# Editing a minibinder against an archaeal TIGR00725 family protein

The binder covers a largely polar patch on a TIGR00725 family protein from Archaea, formed by a stretch of helix and several nearby loops. Everything said here about structures and binding comes from computational prediction, not from measurement.

Target sequence: MKIAVCGSSAITDKKTAKKAFEIGKEIAKNDILLLTGAGTGYPYEAAKGTFSNNGKVMGISPAKDEEKHINTYRFPKDVFTEIEYTGLKIPARNFPLVKEADAIIIISGQTGTLNEFTIAFHYQKPIGILKGSGGVTEILDKIADICNKNNEKDNIVYSEDPKELIQLVMNKLNQ

Starting minibinder, 75 residues: SRVDSMSRDDLIRELQAVVARHGPNGATAEDLEDSAEAADTAGQHEQSGYYQYMAKLLKENGNMTAAQLLARLQQ

Predicted complex (target, then binder):
């Protein structure tokens, strides 16, 4: 079972950052492989939470190799048990990230996160939204309502609580 | 902007910083464009504009790397 954590590359709220870390901790507790885009922000906080709890973290990097990852993208290498260097650049990297995942978690975010939401929505993958995290999450319910053709919105779960959110996503995956 | 009025000495200083980060064989214009994208995604819009300017500079000077252009300017 693989869950991708998507969200803002910039942290603007410490409370949300703590919740991102707790999401990562819950992922590790449930023996789930965490996927991220290998960057910064709330997905990195989740990666720290998973790694510090002996979980596995795979980064799907836009960079061609490790040198570009560190020096061109300024992306971290710690907390990842493995990094795949796609060379696809941003935003093309978002597609294999979401495609590889069985479900996604969304924490705040802007256009890149919205892109990842629409890919998961299209493939009818479970989507967990951290309520109160800001960014595009404030309007994803309305986007889902407008775009709902084949009950895709039924795959979307919402919670402000990290543990509950992971449990809701896991429940969707077992259906 | 500061970038638009950069002197030759300022340009050498900025190229030295780029070379220090990317090593003696970098950066290419493409590397700097990728850095600009990463900075923009992270909300660092001034830093993104800086990388875009430096990438354009390399392209306008025969598509050299930052290391090559630095060497040319230092003679």
């Amino acid at each position: 079972m693989k869950i991708a954590v998507c969200g803002s590359s910039a942290i603007t709220d410490k409370k949300t950052a703590k919740k991102a870390f707790e999401i990562g901790k819950e992922i590790a507790k449930n023996d789930i492989l965490l996927l991220t885009g290998a960057g910064t922000g709330y997905p990195y906080e989740a990666a720290k939470g998973t790694f510090s709890n002996n979980g596995k973290v795979m980064g799907i990097s836009p960079a061609k190799d490790e040198e570009k990852h560190i020096n061109t993208y300024r992306f971290p290498k710690d907390v990842f048990t493995e990094i795949e260097y796609t060379g696809l650049k941003i935003p093309a990297r978002n597609f294999p990230l979401v495609k590889e995942a069985d479900a996604i978690i969304i924490i705040s975010g802007q256009t890149g996160t919205l892109n990842e939401f629409t890919i998961a929505f299209h493939y009818q993958k479970p989507i967990g939204i951290l309520k109160g995290s800001g960014g595009v999450t404030e309007i994803l319910d309305k986007i889902a309502d407008i775009c709902n053709k084949n009950n895709e919105k039924d795959n979307i779960v919402y919670s402000e609580d990290p543990k509950e959110l992971i449990q809701l996503v896991m429940n969707k995956l077992n259906q | 902007s500061r970038v638009d009025s950069m002197s030759r000495d300022d340009l050498i200083r900025e190229l030295q910083a780029v070379v220090a980060r990317h090593g003696p064989n970098g950066a290419t214009a493409e590397d700097l464009e990728d850095s600009a994208e990463a900075a923009d995604t992270a909300g660092q819009h001034e830093q993104s504009g800086y990388y875009q300017y430096m990438a354009k500079l390399l392209k306008e000077n025969g598509n050299m790397t930052a290391a090559q252009l630095l060497a040319r300017l230092q003679q």

The target's helix contributes Glu67, Lys68 and Ile70 through Tyr73, and its loops add Ser9, Ala10, Thr40, Arg74, Phe75, Lys89 and Ile90. Binder helix 2 makes most of the contacts, with the rest from helices 1 and 3. Each variant is built on and compared with the current lead, initially the starting design.

## The charged contacts at target Lys89 and Arg74

E30V replaces a helix 2 glutamate that rests against target Lys89 in a salt bridge. Predicted affinity following E30V turns out much lower. The binder has no reliable pose, possibly because valine can neither reach the lysine as well nor pair with its charge.

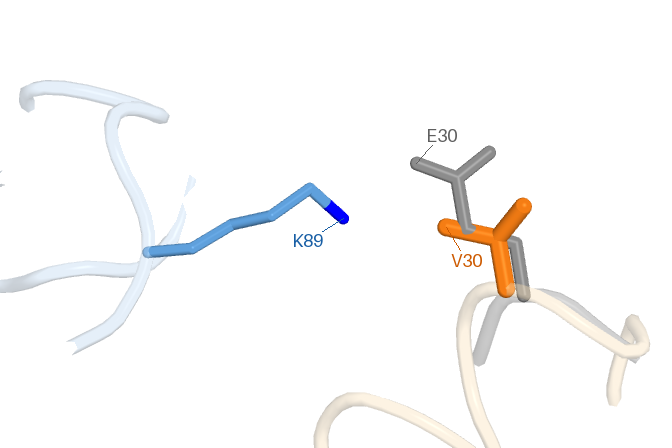
E30V beside target Lys89, with the old side chain gray, the new one orange and the target residue blue. Dashes in these pictures mark polar contacts in a single prediction; the text goes by what most predictions agree on, which may be fewer bonds.

R21S+H22V changes helix 1, where Arg21 lies against target Arg74 and hydrogen-bonds to the Asn71 backbone, and His22 contacts target Asn71 and Thr72. The computed effect on binding is unfavorable. Ser21 hydrogen-bonds to Arg74, while Val22 only grazes target Glu67 and Asn71. The shorter side chains probably cover this surface less well, though their effects cannot be separated.

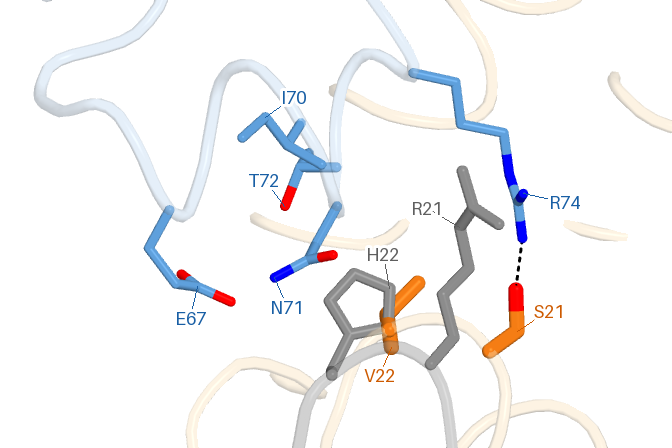
R21S+H22V with target Glu67, Ile70, Asn71, Thr72 and Arg74.

R21S+S35A combines the same arginine edit with removal of a helix 2 hydroxyl that bonds to the backbone of target Thr72. Binding is expected to decrease relative to the current lead. No dependable pose emerges, and the loss of either side chain's hydrogen bond could contribute.

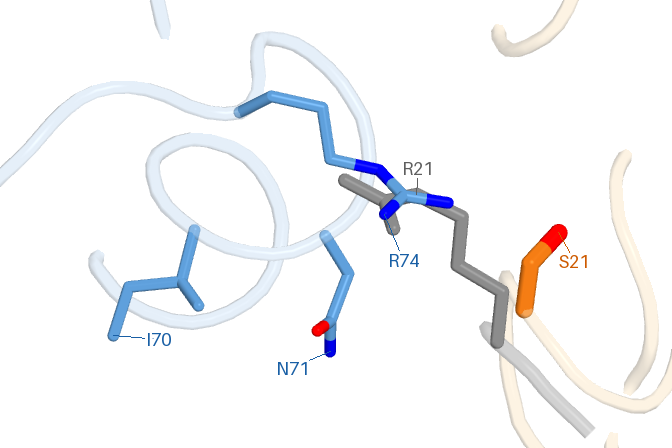
R21S with target Ile70, Asn71 and Arg74.

D34Q+T41K alters helix 2, where Asp34 contacts target Tyr73 and pairs with Lys89, and Thr41 brushes target Ser9. With both applied, modelled binding is greatly reduced. The binder's placement becomes uncertain. Removing an acid and adding a base may suit this positively charged site poorly.

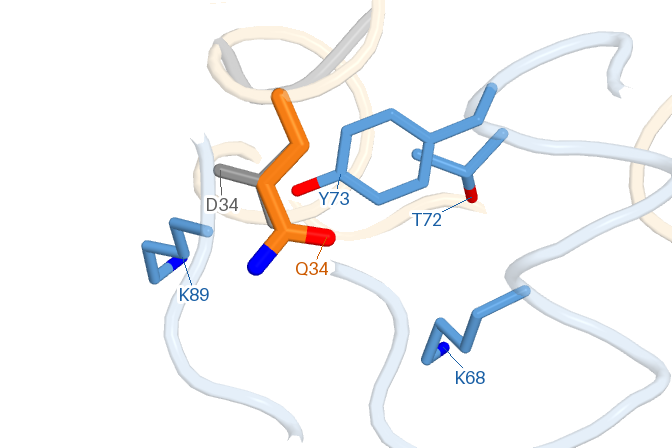
D34Q laid onto the earlier design's pose, with target Lys68, Thr72, Tyr73 and Lys89.

## Helix 2 along target Thr72, Tyr73 and Ile90

T41F puts an aromatic ring in place of the threonine that skims target Ser9. Carrying T41F, the binder forms a predicted interaction that roughly matches that of the current lead, and the edit is not kept. Phe41 reaches target Ile90, but binder His22 loses its packing with target Thr72, so gain and loss may cancel.

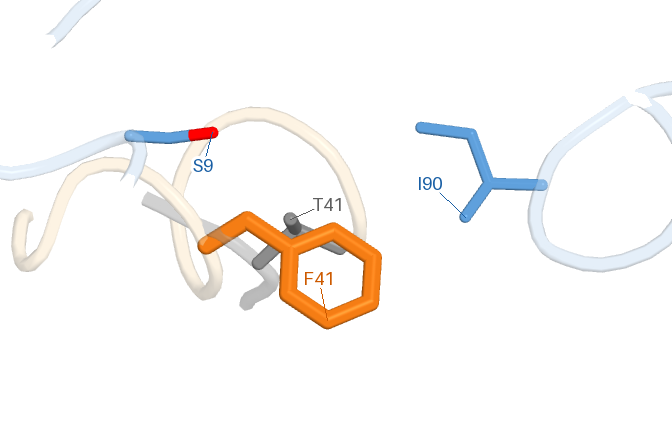
T41F with target Ser9 and Ile90.

D34S shortens the aspartate that sits against target Tyr73 and Lys89. Computed affinity turns out far lower. No clear pose is found, and serine presumably gives up the salt bridge without offering useful packing in return.

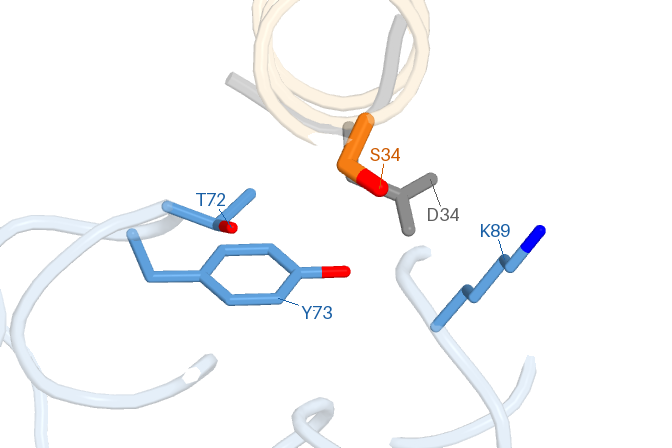
D34S with target Thr72, Tyr73 and Lys89.

S35T adds a methyl group to the serine bonded to the backbone of target Thr72. The predicted effect is favorable, and this variant becomes the current lead. Thr35 keeps the bond, and new hydrogen bonds link binder Arg21 and His22 to target Asn71, and binder Asp31 to Thr72. The branched side chain may hold its hydroxyl more firmly and help seat both helices.

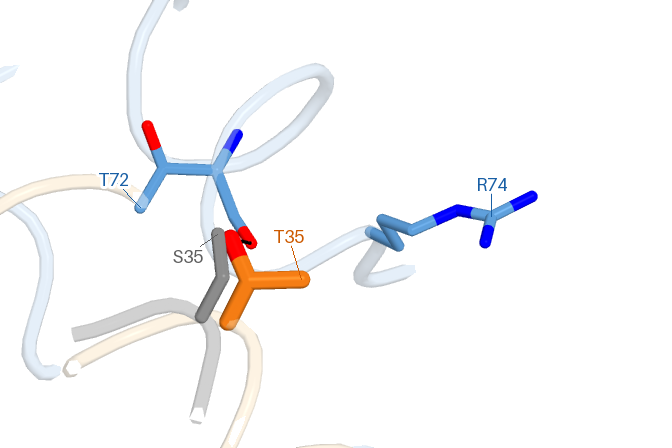
S35T with target Thr72 and Arg74.

## Target Arg74 and the loop at Ser9

R21M+A42G replaces the arginine contacting target Asn71 and Arg74, along with a helix 2 alanine in light contact with target Ser9, Ala10 and Thr40. Binding is expected to fall sharply. Met21 still lies against Arg74, but binder His22 loses its packing with Asn71, and binder Asp31 and Tyr51 lose hydrogen bonds. Methionine's lack of a polar tip, glycine's tendency to loosen helices, or both could be responsible.

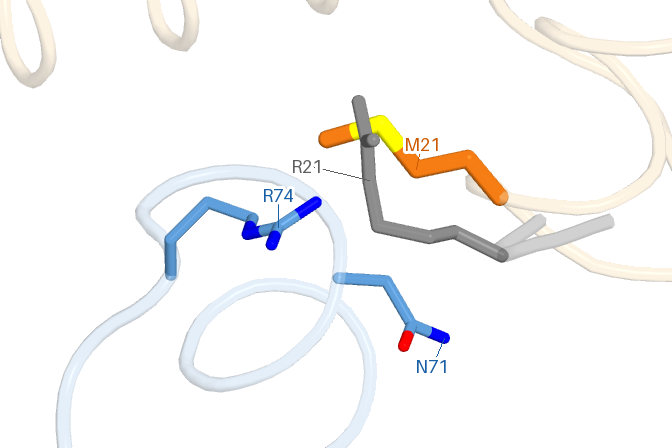
R21M with target Asn71 and Arg74.

Y51S removes the helix 3 tyrosine that hydrogen-bonds to target Arg74. With Y51S applied, predicted binding is much reduced. Ser51 makes no lasting contact, and binder Arg21 and His22 lose interactions with target Asn71. Serine is probably too short to reach Arg74, a contact that may also steady helix 1.

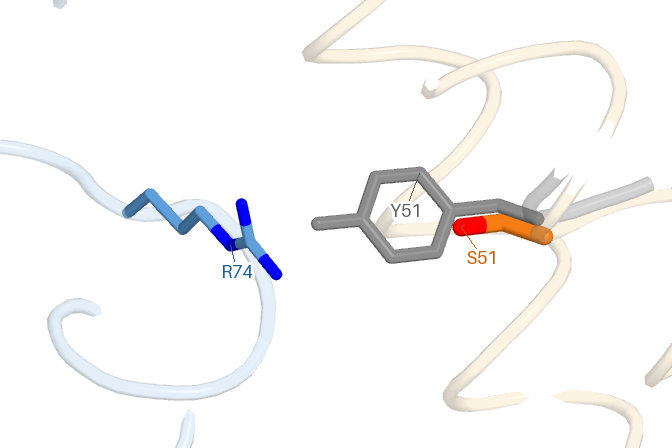
Y51S with target Arg74.

T41M lengthens the residue at the fringe of target Ser9 and Ala10. Carrying T41M, the binder forms a stronger modelled interaction, and the edit joins S35T in the current lead. Met41 settles against target Ile90. Phenylalanine also reaches Ile90, without benefit, so methionine's flexibility may matter, although the two are tested on different leads.

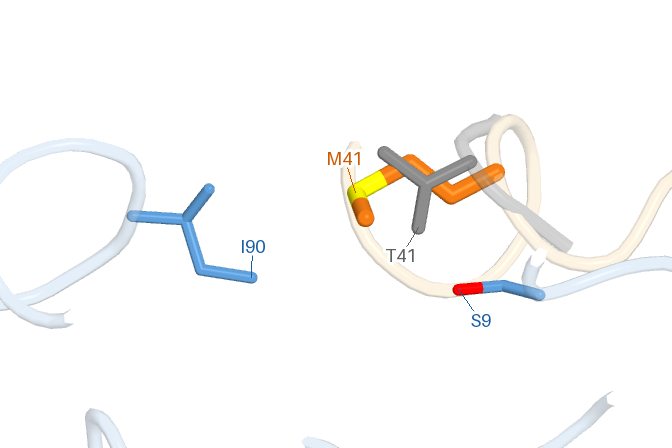
T41M with target Ser9 and Ile90.

A42V enlarges the alanine just within reach of target Ser9, Ala10 and Thr40. Predicted affinity turns out much lower. Binder Val42 and Met41 both press on Ser9, while binder Asp31 gains contact with target Lys68 but loses its hydrogen bond to Thr72. Extra bulk here may nudge helix 2 out of position.

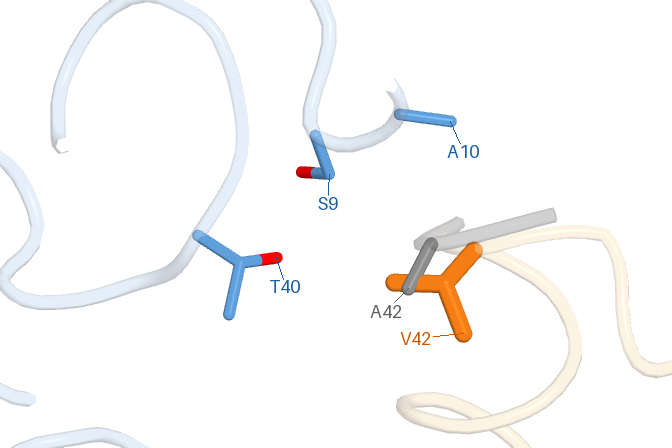
A42V with target Ser9, Ala10 and Thr40.

## The target helix and its neighboring loops

A17E+D34I changes a helix 1 alanine with no consistent target contact, and the aspartate beside target Tyr73 and Lys89. The computed effect is favorable, and both edits enter the current lead. Glu17 forms a salt bridge with target Arg74, while Ile34 trades the Lys89 pairing for packing against target Thr72 and Tyr73. Binder Arg21, Asp31 and Thr35 also gain contacts. Unlike serine or glutamine, isoleucine may repay the lost charge pair with nonpolar contact, but neither edit is tested alone.

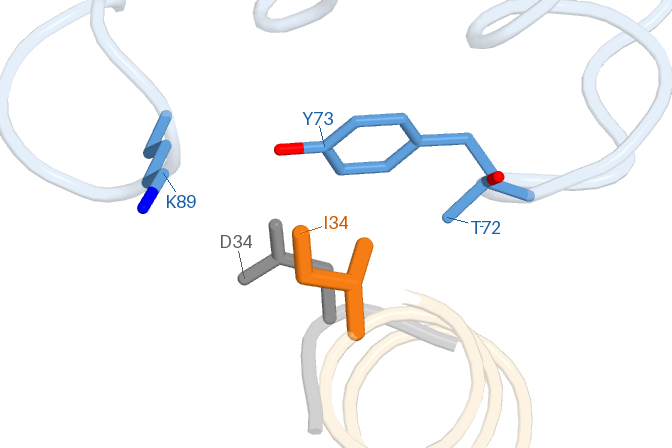
D34I with target Thr72, Tyr73 and Lys89.

D31T replaces the helix 2 aspartate that pairs with target Lys68 and hydrogen-bonds to Thr72. With D31T applied, modelled binding is greatly reduced. The binder cannot be placed with confidence, which suggests that a hydroxyl cannot stand in for a carboxylate serving both partners.

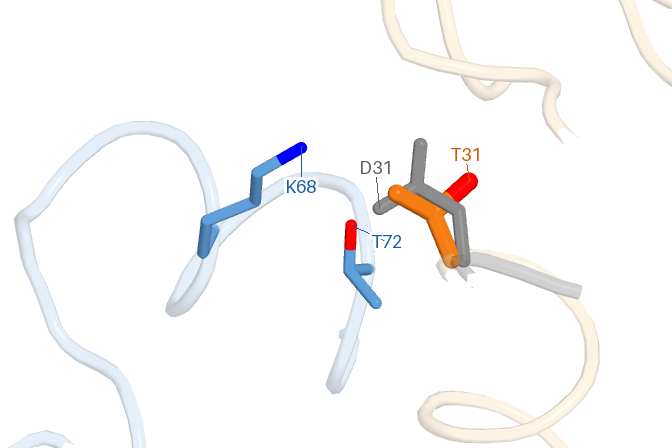
D31T laid onto the earlier design's pose, with target Lys68 and Thr72.

M41E puts a charge where methionine rests on target Ile90. Carrying M41E, the binder is predicted to interact far more weakly than the current lead. Glu41 makes a backbone-to-backbone hydrogen bond with target Ala10, but the Ile90 packing disappears, as do several contacts of binder Glu17 and Arg21. A carboxylate is likely a poor partner for this hydrophobic spot.

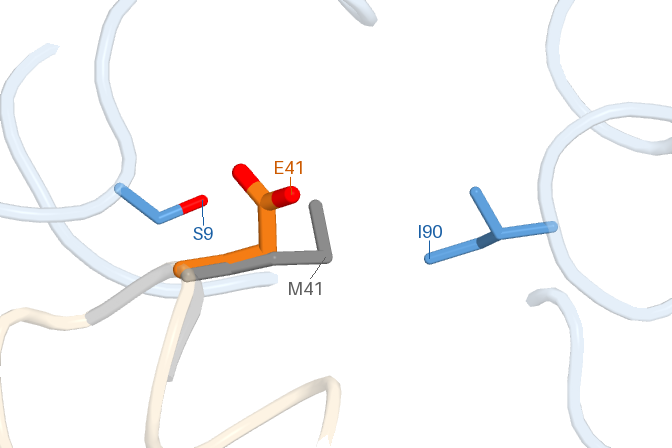
M41E with target Ser9 and Ile90.

R21D reverses the charge of Arg21, which now bonds to the backbone of target Ile70 and lies along Asn71 and the like-charged Arg74. Computed affinity turns out far lower. Asp21 pairs with Arg74, but binder Glu17 loses its own bridge there, and binder His22 and Asp31 also lose contacts. Arginine's reach and hydrogen bonding apparently outweigh the repulsion.

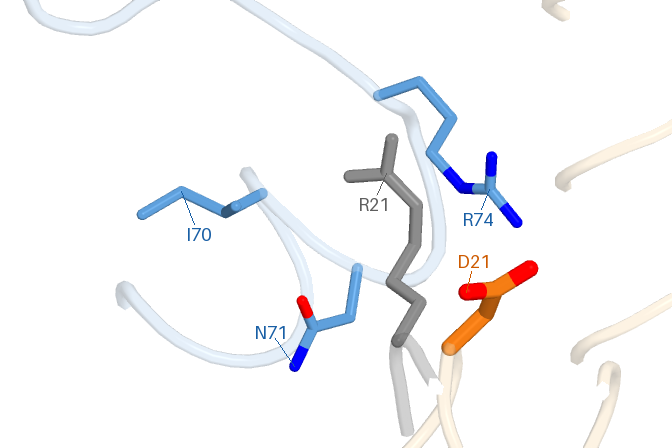
R21D with target Ile70, Asn71 and Arg74.

R21V swaps the same arginine, spanning target Ile70, Asn71 and Arg74, for a short nonpolar residue. The predicted effect is strongly unfavorable. There is no trustworthy pose to inspect, but the result fits a need for length and hydrogen-bond donors here.

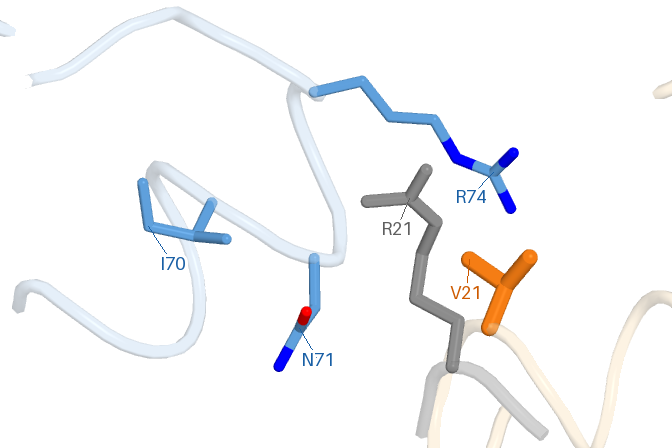
R21V laid onto the earlier design's pose, with target Ile70, Asn71 and Arg74.

A38I enlarges the helix 2 alanine that sits on target Tyr73. Binding is expected to decrease relative to the current lead. Ile38 keeps that contact and adds target Phe75, so the contacts do not explain the decline.

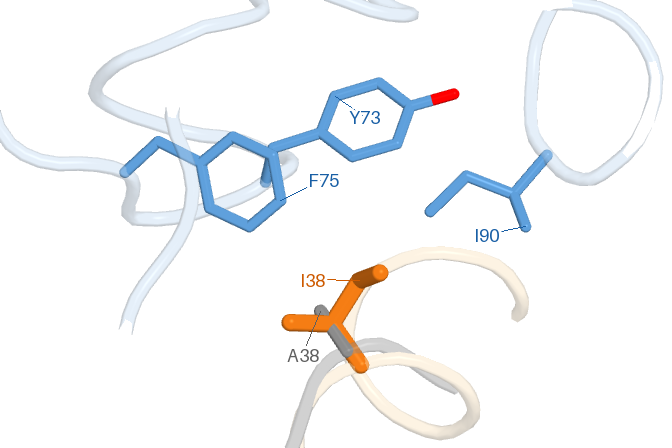
A38I with target Tyr73, Phe75 and Ile90.

R21L+D31N neutralizes both the arginine along target Ile70, Asn71 and Arg74 and the aspartate holding target Lys68 and Thr72. With both applied, predicted binding is much reduced. The binder adopts a different pose, with Leu21 bonded backbone to backbone with target Tyr85, and Asn31 against target Glu100. Losing both polar anchors probably undermines the original placement.

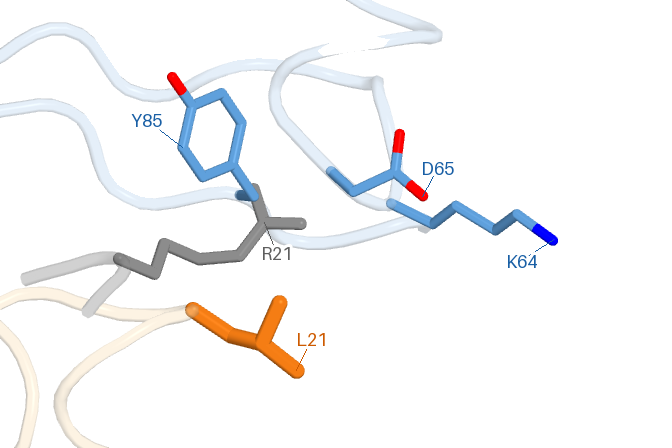
R21L with the old binder laid onto the new pose, beside target Lys64, Asp65 and Tyr85.

## The interface as a whole

The best design carries A17E+D34I+S35T+T41M. It has a confidently modelled interface and is predicted to bind far better than the starting design.

Final sequence: SRVDSMSRDDLIRELQEVVARHGPNGATAEDLEITAEAADMAGQHEQSGYYQYMAKLLKENGNMTAAQLLARLQQ

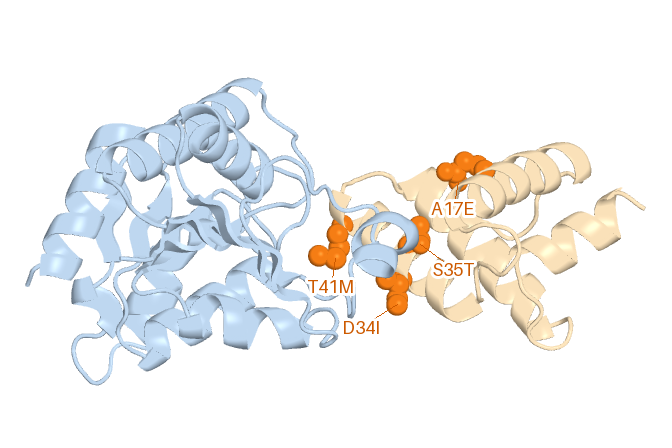
The final complex, with the target pale blue, the binder pale orange and side chains that differ from the start as orange spheres.

The predictions favor acids at binder positions 30 and 31, facing target Lys89 and Lys68. They also favor hydrogen bonds to the backbone of the target helix from binder Arg21, His22 and Thr35, and a Tyr51 long enough to reach target Arg74. Nonpolar contact comes from a flexible Met41 on target Ile90 and from Ile34 on target Thr72 and Tyr73. Ile34 is supported only together with binder Glu17, which pairs with Arg74.

The predictions disfavor replacing Arg21, even with an acid that complements Arg74, and removing the charge at 30 or 31. They also argue against serine at 34 or 51, glutamate at 41, and bulkier branched residues at 38 and 42, where alanine remains the preferred fit.